Researcher: How does a small helical binder hold on to a surface that mixes charged arginines, small polar groups and exposed hydrophobic side chains? That is the problem at this site on a TIGR01244 family phosphatase from Phyllobacteriaceae.

The target is: MDIKYIAADVAVCGQISQADIAALRAQGFKSLICNRPDGESADQVDAEDIRSVAVAAGLEFRFIPVSPATGITPDNLQNTIDALEELPRPIFAYCRSGARSANLYQAAVMRGARP

The starting 94-residue minibinder is: SNEDLNVTKDDVMKAKDKVVSAGNFEKVLAGEIAMAKARVKREGTKASKADLARTQAIYANTMKFRKEYKAELPKLEARNARVVARKKATGEPQ

Here is the predicted structure of the unmutated complex.
């Protein structure tokens, strides 16, 4: 995993697998956000398969997809604002490369979300 | 040093994602700048002017990032094409 911290307690990354969940917990992450819609790649682990392992490991999980076609929308922006207020920190967010996750975080903070 | 250092299809797809994501984010930032300008006109405070300036700086940086990734993408595509061709010619797995 190529983890990039974008705030003191918020990090982004590209696609992960179920095997990565133990390492994320060991690093102290309390919450995961998946920003990647299912079906972008044939070998992609679906959000629900990540969620089931993450929840079993004691992590909170949010699925807030950002489609490359539509980008940041009022719905995924508001869901991210809510997640940044509600989720236990530190937070780990991922998409294909981490770029959509980082941009959505920045947009949410510009709209008054907790950094 | 070998510029083609096993550039994968996944490396290319990540770079494409960064270009598309930056372009979509520029659209969001354009809307944020319009709202920040309206707030400065309405309020005229140091805080409202600082918010506009910060949003404009993020927009400028995003444009620079997108331009850099757009320039890099065809180089990565060409490198990946050479890796694929080499592996096909040698029987090495893709």
């Amino acid at each position: 995993m190529d983890i990039k911290y974008i705030a003191a307690d918020v990090a982004v990354c590209g696609q992960i697998s179920q095997a990565d969940i133990a390492a994320l917990r060991a690093q102290g992450f309390k919450s995961l956000i998946c920003n990647r819609p299912d079906g972008e790649s044939a070998d992609q682990v679906d959000a629900e398969d990540i969620r089931s392992v993450a929840v079993a490991a004691g992590l909170e999980f949010r699925f807030i997809p950002v489609s490359p076609a539509t980008g940041i929308t009022p719905d995924n922006l508001q869901n991210t604002i809510d997640a940044l207020e509600e989720l236990p920190r530190p937070i780990f967010a991922y998409c294909r490369s981490g770029a959509r996750s980082a941009n959505l975080y920045q947009a949410a903070v510009m709209r008054g979300a907790r950094p | 040093s070998n510029e083609d250092l096993n550039v994968t299809k996944d490396d290319v797809m990540k770079a494409k994602d960064k270009v598309v994501s930056a372009g979509n984010f520029e659209k969001v930032l354009a809307g944020e700048i319009a709202m920040a300008k309206a707030r400065v006109k309405r309020e005229g405070t140091k805080a409202s002017k600082a918010d506009l300036a910060r949003t404009q700086a993020i927009y400028a940086n995003t444009m620079k990032f997108r331009k850099e990734y757009k320039a890099e993408l065809p180089k990565l595509e060409a490198r990946n094409a050479r890796v694929v061709a080499r592996k096909k010619a040698t029987g090495e797995p893709q």

Modeller: The binder's first helix lies across target loops and a target helix, with a little contact from its second helix. All structures and binding outcomes here are computational estimates, and none has been measured. Each mutant is made from the incumbent, the best design so far, and compared with it.

Researcher: Explain what D17→P + V20→M does to binding. Binder D17 rests against target R96, hydrogen-bonds to S97 and forms a salt bridge with R100. Binder V20 grazes target P68.

Modeller: It is predicted to impair binding severely, and no reliable pose emerges. Proline removes the charge and tends to disrupt a helix, making it the likelier culprit, though the changes come together.

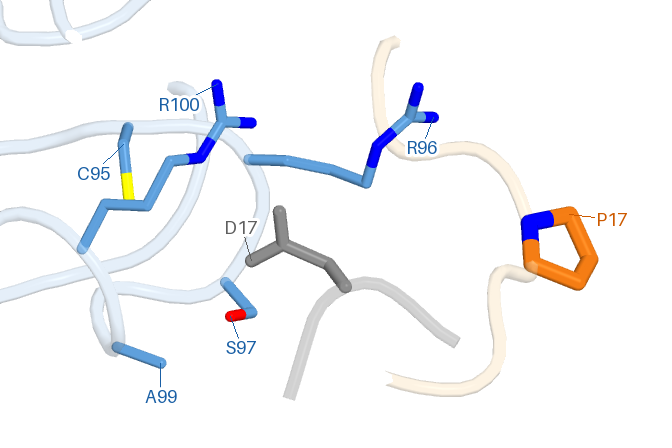
D17→P overlaid on the earlier pose near target R96, S97 and R100, with the old side chain gray, the new one orange and target residues blue. Each close-up shows one of several predicted models, with close polar atoms joined by dashes; only those that persist from model to model count as bonds in the text.

Researcher: Binder S21 sits against target A99, and its backbone hydrogen-bonds to target N103. Up, down or flat after S21→K?

Modeller: Far down, in the prediction, with no dependable placement. The space probably suits a small side chain, and lysine also brings positive charge near target R100.

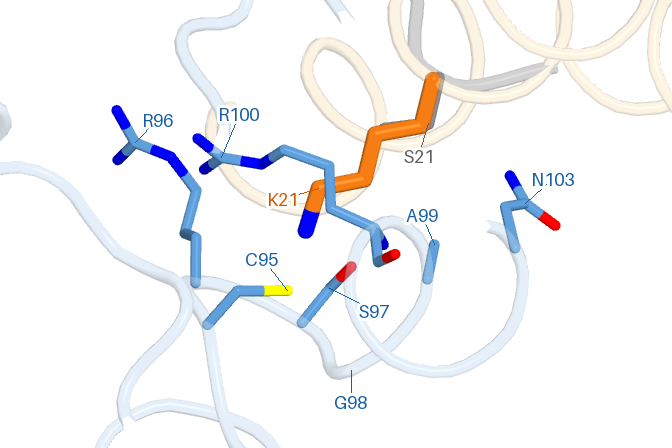
S21→K overlaid on the earlier pose near target A99, R100 and N103.

Researcher: Would M13→W + F25→Y strengthen the grip? Binder M13 leans on target R96, while binder F25 contacts target I72, N103, Q106 and M110.

Modeller: No, the modelled grip is much weaker and the docking is uncertain. Tryptophan may be too bulky, or tyrosine's hydroxyl may be buried without a partner.

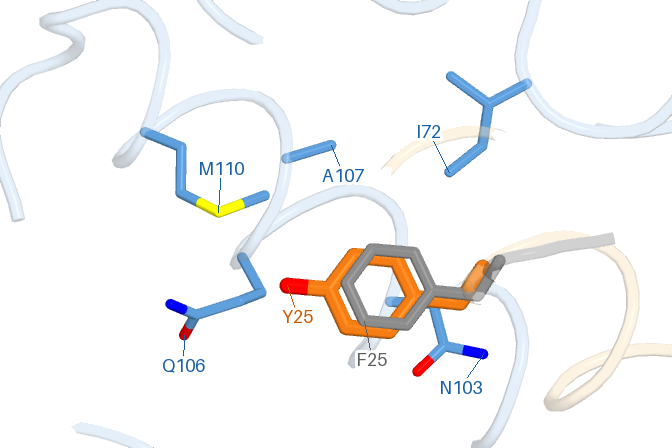
F25→Y overlaid on the earlier pose near target I72, N103, Q106 and M110.

Researcher: Give me a call on S21→N + L29→H + E32→Q: keep, cut or indifferent? Binder S21 meets target A99 and N103. Binder L29 and E32 both touch target M110, and E32 pairs with target R111.

Modeller: Cut; predicted binding worsens greatly, leaving no trustworthy pose. This enlarges the serine, makes a hydrophobic contact polar and removes a charge. Any of those could be responsible.

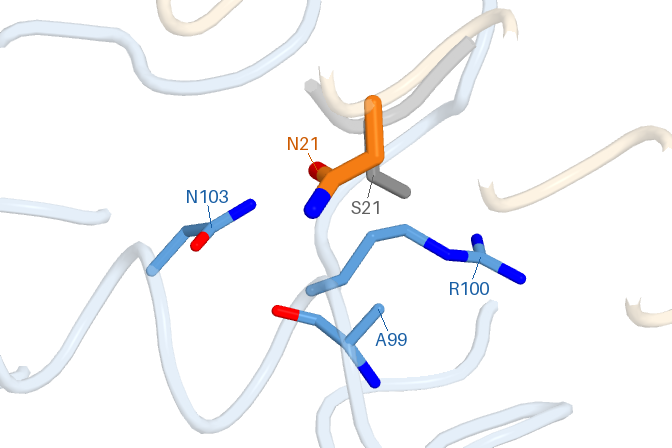
S21→N overlaid on the earlier pose near target A99, R100 and N103.

Researcher: What does K14→E + V28→E do? Binder K14 lies against target S97, and binder V28 against target I72.

Modeller: It sharply impairs computed binding, and the binder has no clear placement. A carboxylate against isoleucine is plausibly costly because it gives up water for little return, but the charge reversal at 14 may also matter.

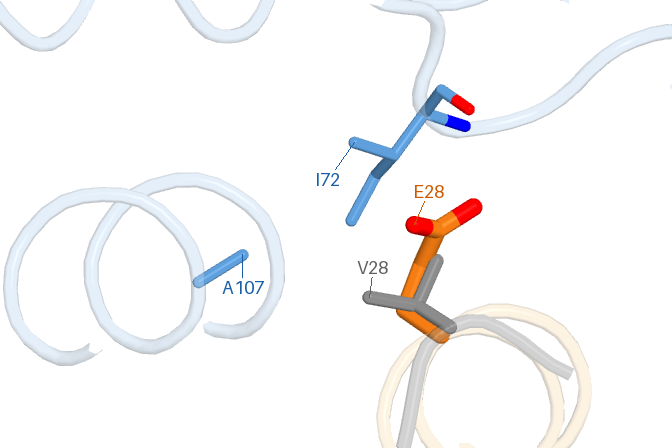
V28→E overlaid on the earlier pose near target I72 and A107.

Researcher: Binder K18 contacts target S97, and binder A22 just brushes target N103. Up, down or flat for K18→H + A22→Q?

Modeller: Predicted to go well down, without a settled pose. Histidine lacks lysine's reach and most of its charge, while glutamine adds bulk. Their effects cannot be separated here.

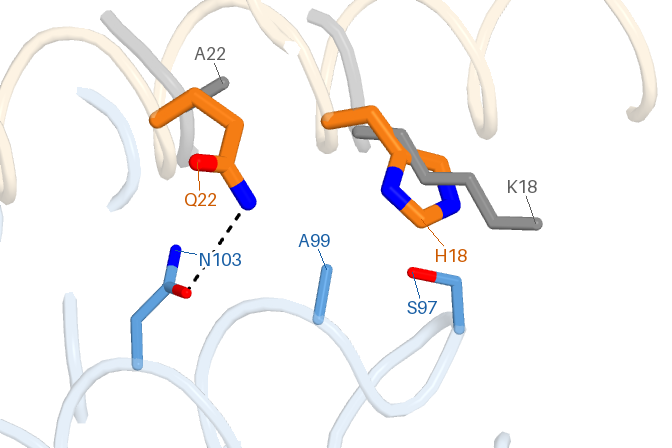
K18→H + A22→Q with target S97, A99 and N103.

Researcher: Would S1→N tighten the hold? Binder S1 is in the terminal loop and has no lasting contact with the target.

Modeller: No, it is expected to weaken it, and the pose becomes unreliable. The contacts do not explain why.

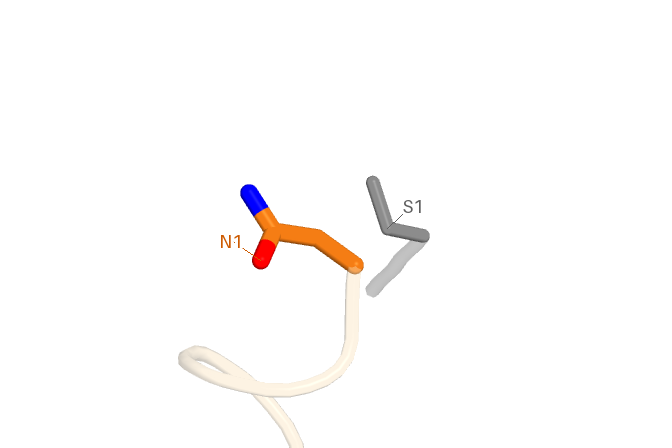
S1→N, with no target residue close enough to draw.

Researcher: Your call on A36→K? Binder A36 is in the first helix and makes no consistent target contact.

Modeller: Keep; predicted binding improves, and this becomes the incumbent. The lysine makes no consistent contact either, so the interface offers no direct explanation.

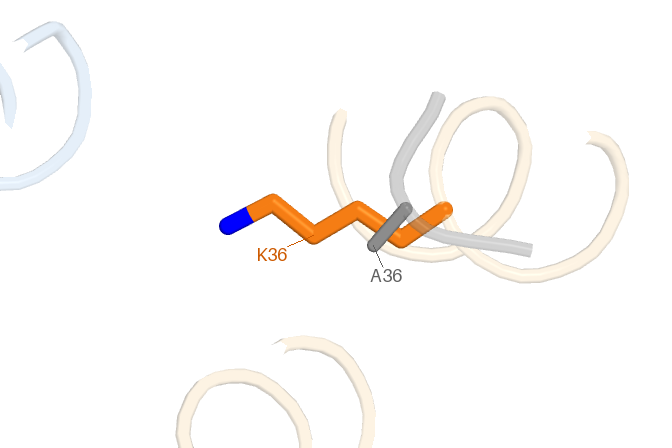
A36→K, with no target residue close enough to draw.

Researcher: Explain the effect of F25→W + L29→E. Binder F25 now contacts target I72, N103, Q106, A107 and M110, and binder L29 rests on M110.

Modeller: Modelled binding suffers badly, with no convincing arrangement. The larger ring may not fit, and glutamate is a poor substitute for leucine against methionine. Either could account for it.

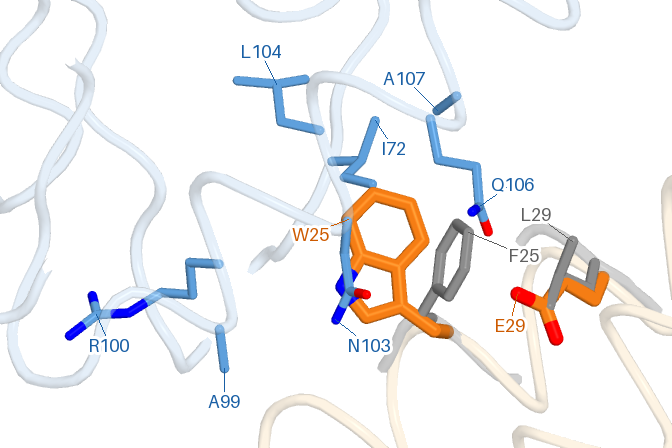
F25→W + L29→E overlaid on the earlier pose near target I72, N103, Q106 and A107.

Researcher: Up, down or flat with K14→R + D17→G? Binder K14 touches target S97, and binder D17 engages target R96, S97 and R100.

Modeller: The prediction is steeply down, and the pose is unresolved. Glycine cannot supply the salt bridge or side-chain hydrogen bond, and it tends to loosen helices. The arginine may contribute too.

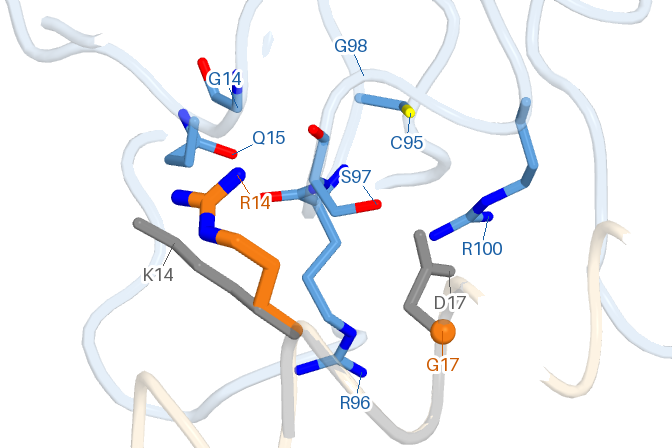
K14→R + D17→G overlaid on the earlier pose near target R96, S97 and R100.

Researcher: Would K18→Y + F25→Y strengthen binding? Binder K18 lies by target S97, and binder F25 sits among target I72, N103, Q106, A107 and M110.

Modeller: No, predicted binding is much weaker, with no credible docking. Both mutants with tyrosine at 25 fare poorly, which casts suspicion on its hydroxyl, but each carries another change.

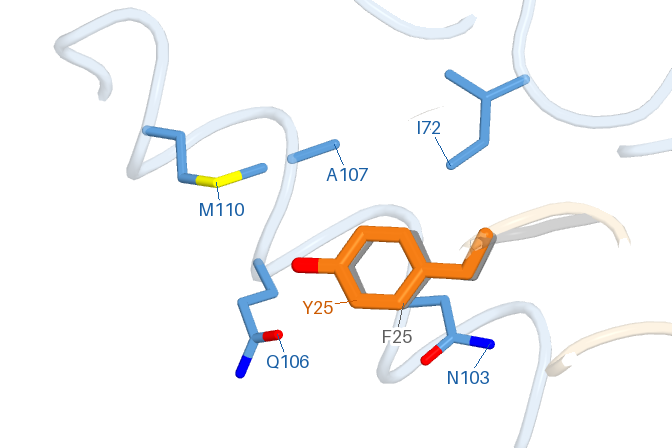
F25→Y overlaid on the earlier pose near target I72, Q106, A107 and M110.

Researcher: Keep, cut or indifferent on A15→L + V28→W? Binder A15 has no regular target contact, and binder V28 touches target I72.

Modeller: Keep; computed binding improves greatly, and both changes enter the incumbent. Binder W28 spans target I72, L77, A107, M110 and R111, and binder I58 gains contact with M110. The broad ring probably covers hydrophobic surface that valine cannot reach. Binder L15 stays off the interface, though an indirect contribution remains possible.

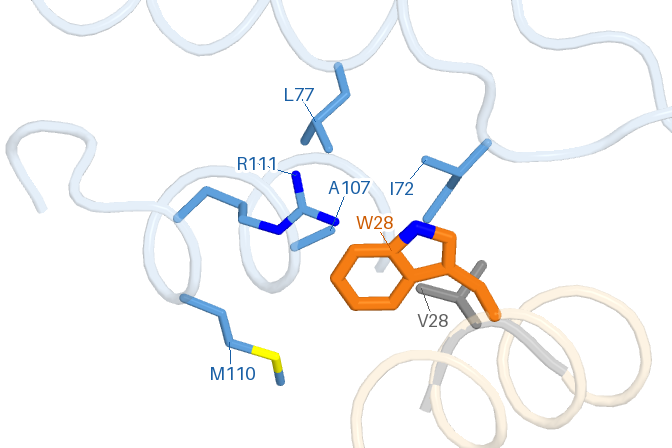
V28→W with target I72, L77, A107, M110 and R111.

Researcher: What does K14→R + K18→R do to binding? Both binder lysines rest against target S97.

Modeller: It is predicted to impair it heavily, and no firm pose remains. Charge is preserved, so the broader guanidinium groups may fit poorly beside this loop, at one position or both.

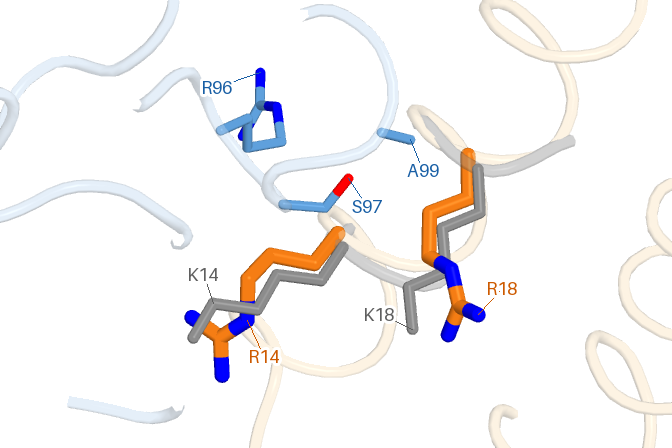
K14→R + K18→R overlaid on the earlier pose near target R96, S97 and A99.

Researcher: Up, down or flat after A22→D + R54→K + N80→Y? Binder A22 skims target N103. Binder R54 and N80, in the second helix, have no persistent target contacts.

Modeller: Up, by prediction, and all three are carried forward. Binder D22 hydrogen-bonds to target N103, while K54 and Y80 stay off the interface. Binder D17 and S21 gain hydrogen bonds to the backbone of target S97 and A99 respectively, and binder K18 now touches A99. Aspartate may help seat the helix, although this mutant does not isolate it.

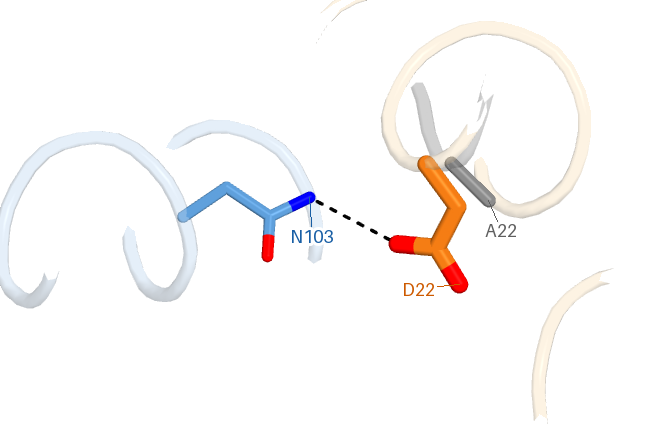
A22→D with target N103.

Researcher: Would D17→M + K18→W + N24→T improve the grip? Binder D17 engages target R96, S97 and R100, and binder K18 touches target S97 and A99. Binder N24 hydrogen-bonds to the backbone of target P68 and contacts G71.

Modeller: No, the expected grip is far weaker and the placement doubtful. Methionine cannot replace aspartate's polar bonds, tryptophan may crowd the loop, and threonine may fall short of the target backbone. The blame could be shared.

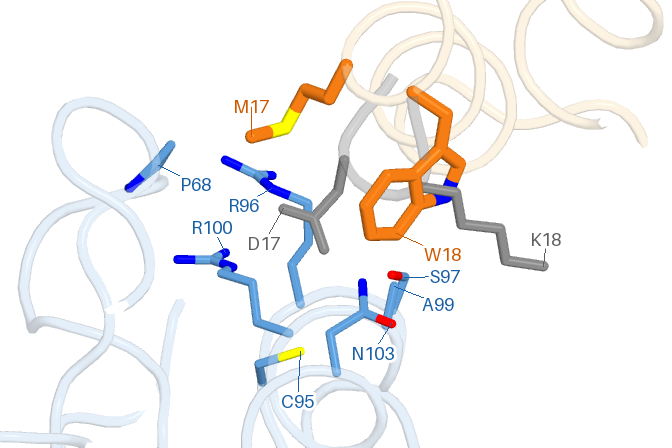
D17→M + K18→W overlaid on the earlier pose near target R96, S97, A99 and R100.

Researcher: Give me a call on E32→Q. Binder E32 forms a salt bridge with target R111.

Modeller: Cut; predicted binding drops sharply, and the pose is no longer secure. Glutamine is nearly the same size but neutral, so this single change points to the negative charge as important.

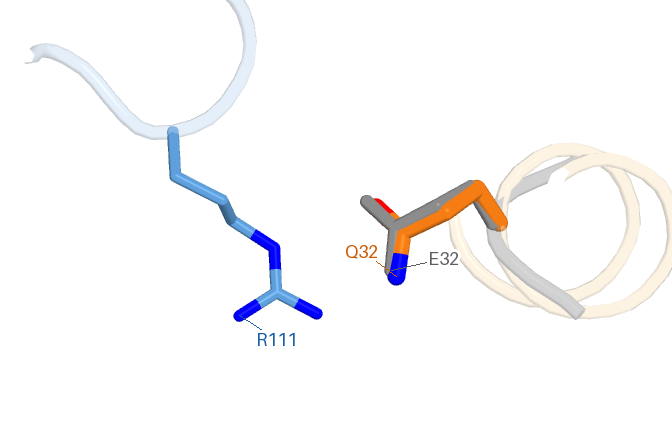
E32→Q overlaid on the earlier pose near target R111.

Researcher: Explain what K18→L does. Binder K18 contacts target S97 and A99.

Modeller: It impairs modelled binding. Leucine keeps the contact with target A99 but loses S97, and binder D17 loses its hydrogen bond to the S97 backbone. Lysine's long, flexible chain may help hold this stretch in register.

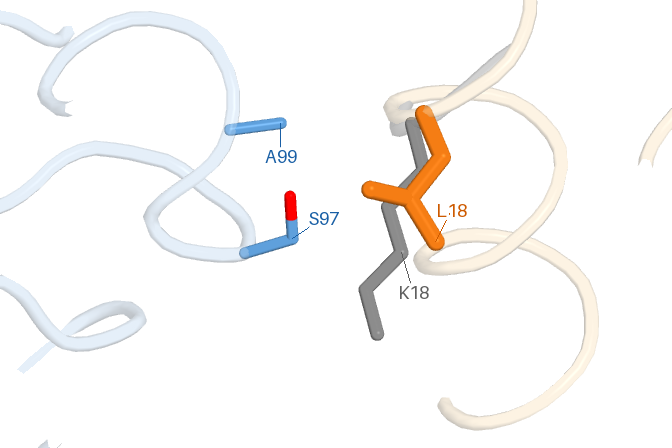
K18→L with target S97 and A99.

Researcher: Up, down or flat for S21→L + E32→D? Binder S21 nestles against target A99 and R100, hydrogen-bonding to their backbones and to N103. Binder E32 pairs with target R111.

Modeller: Far down, as computed. Binder D32 keeps the salt bridge, but L21 touches target P68 and R100 with none of serine's hydrogen bonds. Binder D17 loses its hydrogen bonds to target S97 and trades packing on R96 for a salt bridge to it. Leucine probably displaces the helix, consistent with the other larger residues at 21, though the shorter acid may contribute.

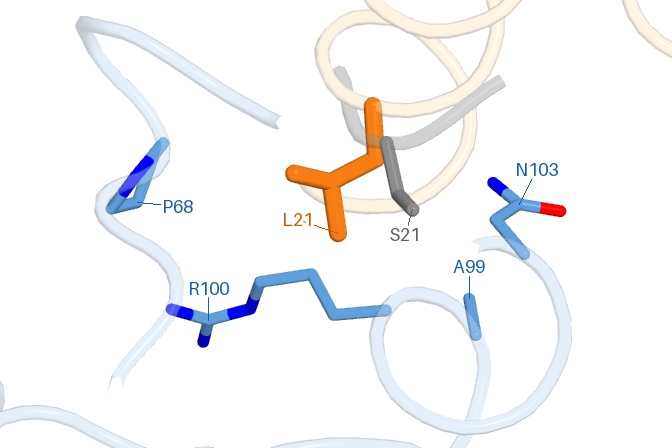
S21→L with target P68, A99, R100 and N103.

Researcher: Which design is best overall?

Modeller: The one carrying A15→L + A22→D + V28→W + A36→K + R54→K + N80→Y. It is predicted to bind far better than the start, with a confidently modelled interface.

Its sequence is: SNEDLNVTKDDVMKLKDKVVSDGNFEKWLAGEIAMKKARVKREGTKASKADLAKTQAIYANTMKFRKEYKAELPKLEARYARVVARKKATGEPQ

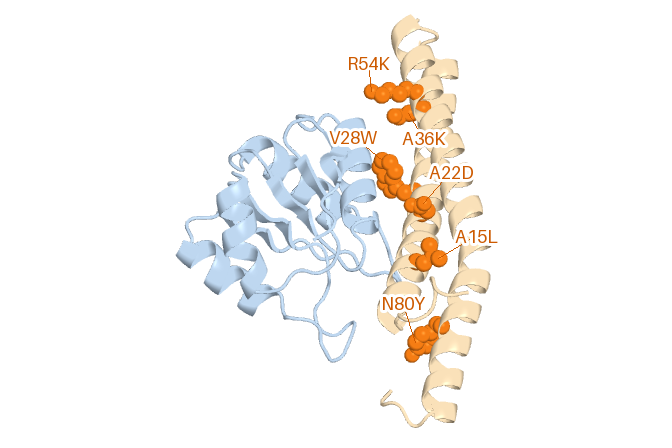
The final complex, with the target pale blue, the binder pale orange and side chains that differ from the start as orange spheres.

Researcher: What does this target want from a binder?

Modeller: The predictions favor a helix with hydrophobic packing flanked by acidic anchors. Binder D17 pairs with target R100 and hydrogen-bonds to S97, while binder E32 pairs with target R111. Between them, binder W28, F25 and L29 cover the patch around target I72, A107 and M110, supported by T55 and I58 from the second helix.

The polar region appears to need a close fit: a small serine at binder position 21, aspartate at 22 for target N103, asparagine at 24 for the target P68 backbone, and lysines at 14 and 18 beside target S97.

The clearest things to avoid, each seen as a single change, are lysine at 21, leucine at 18 and neutral glutamine at 32. Combined changes also argue, less directly, against replacing D17, adding bulk at 21, enlarging F25 or putting acids at 28 and 29.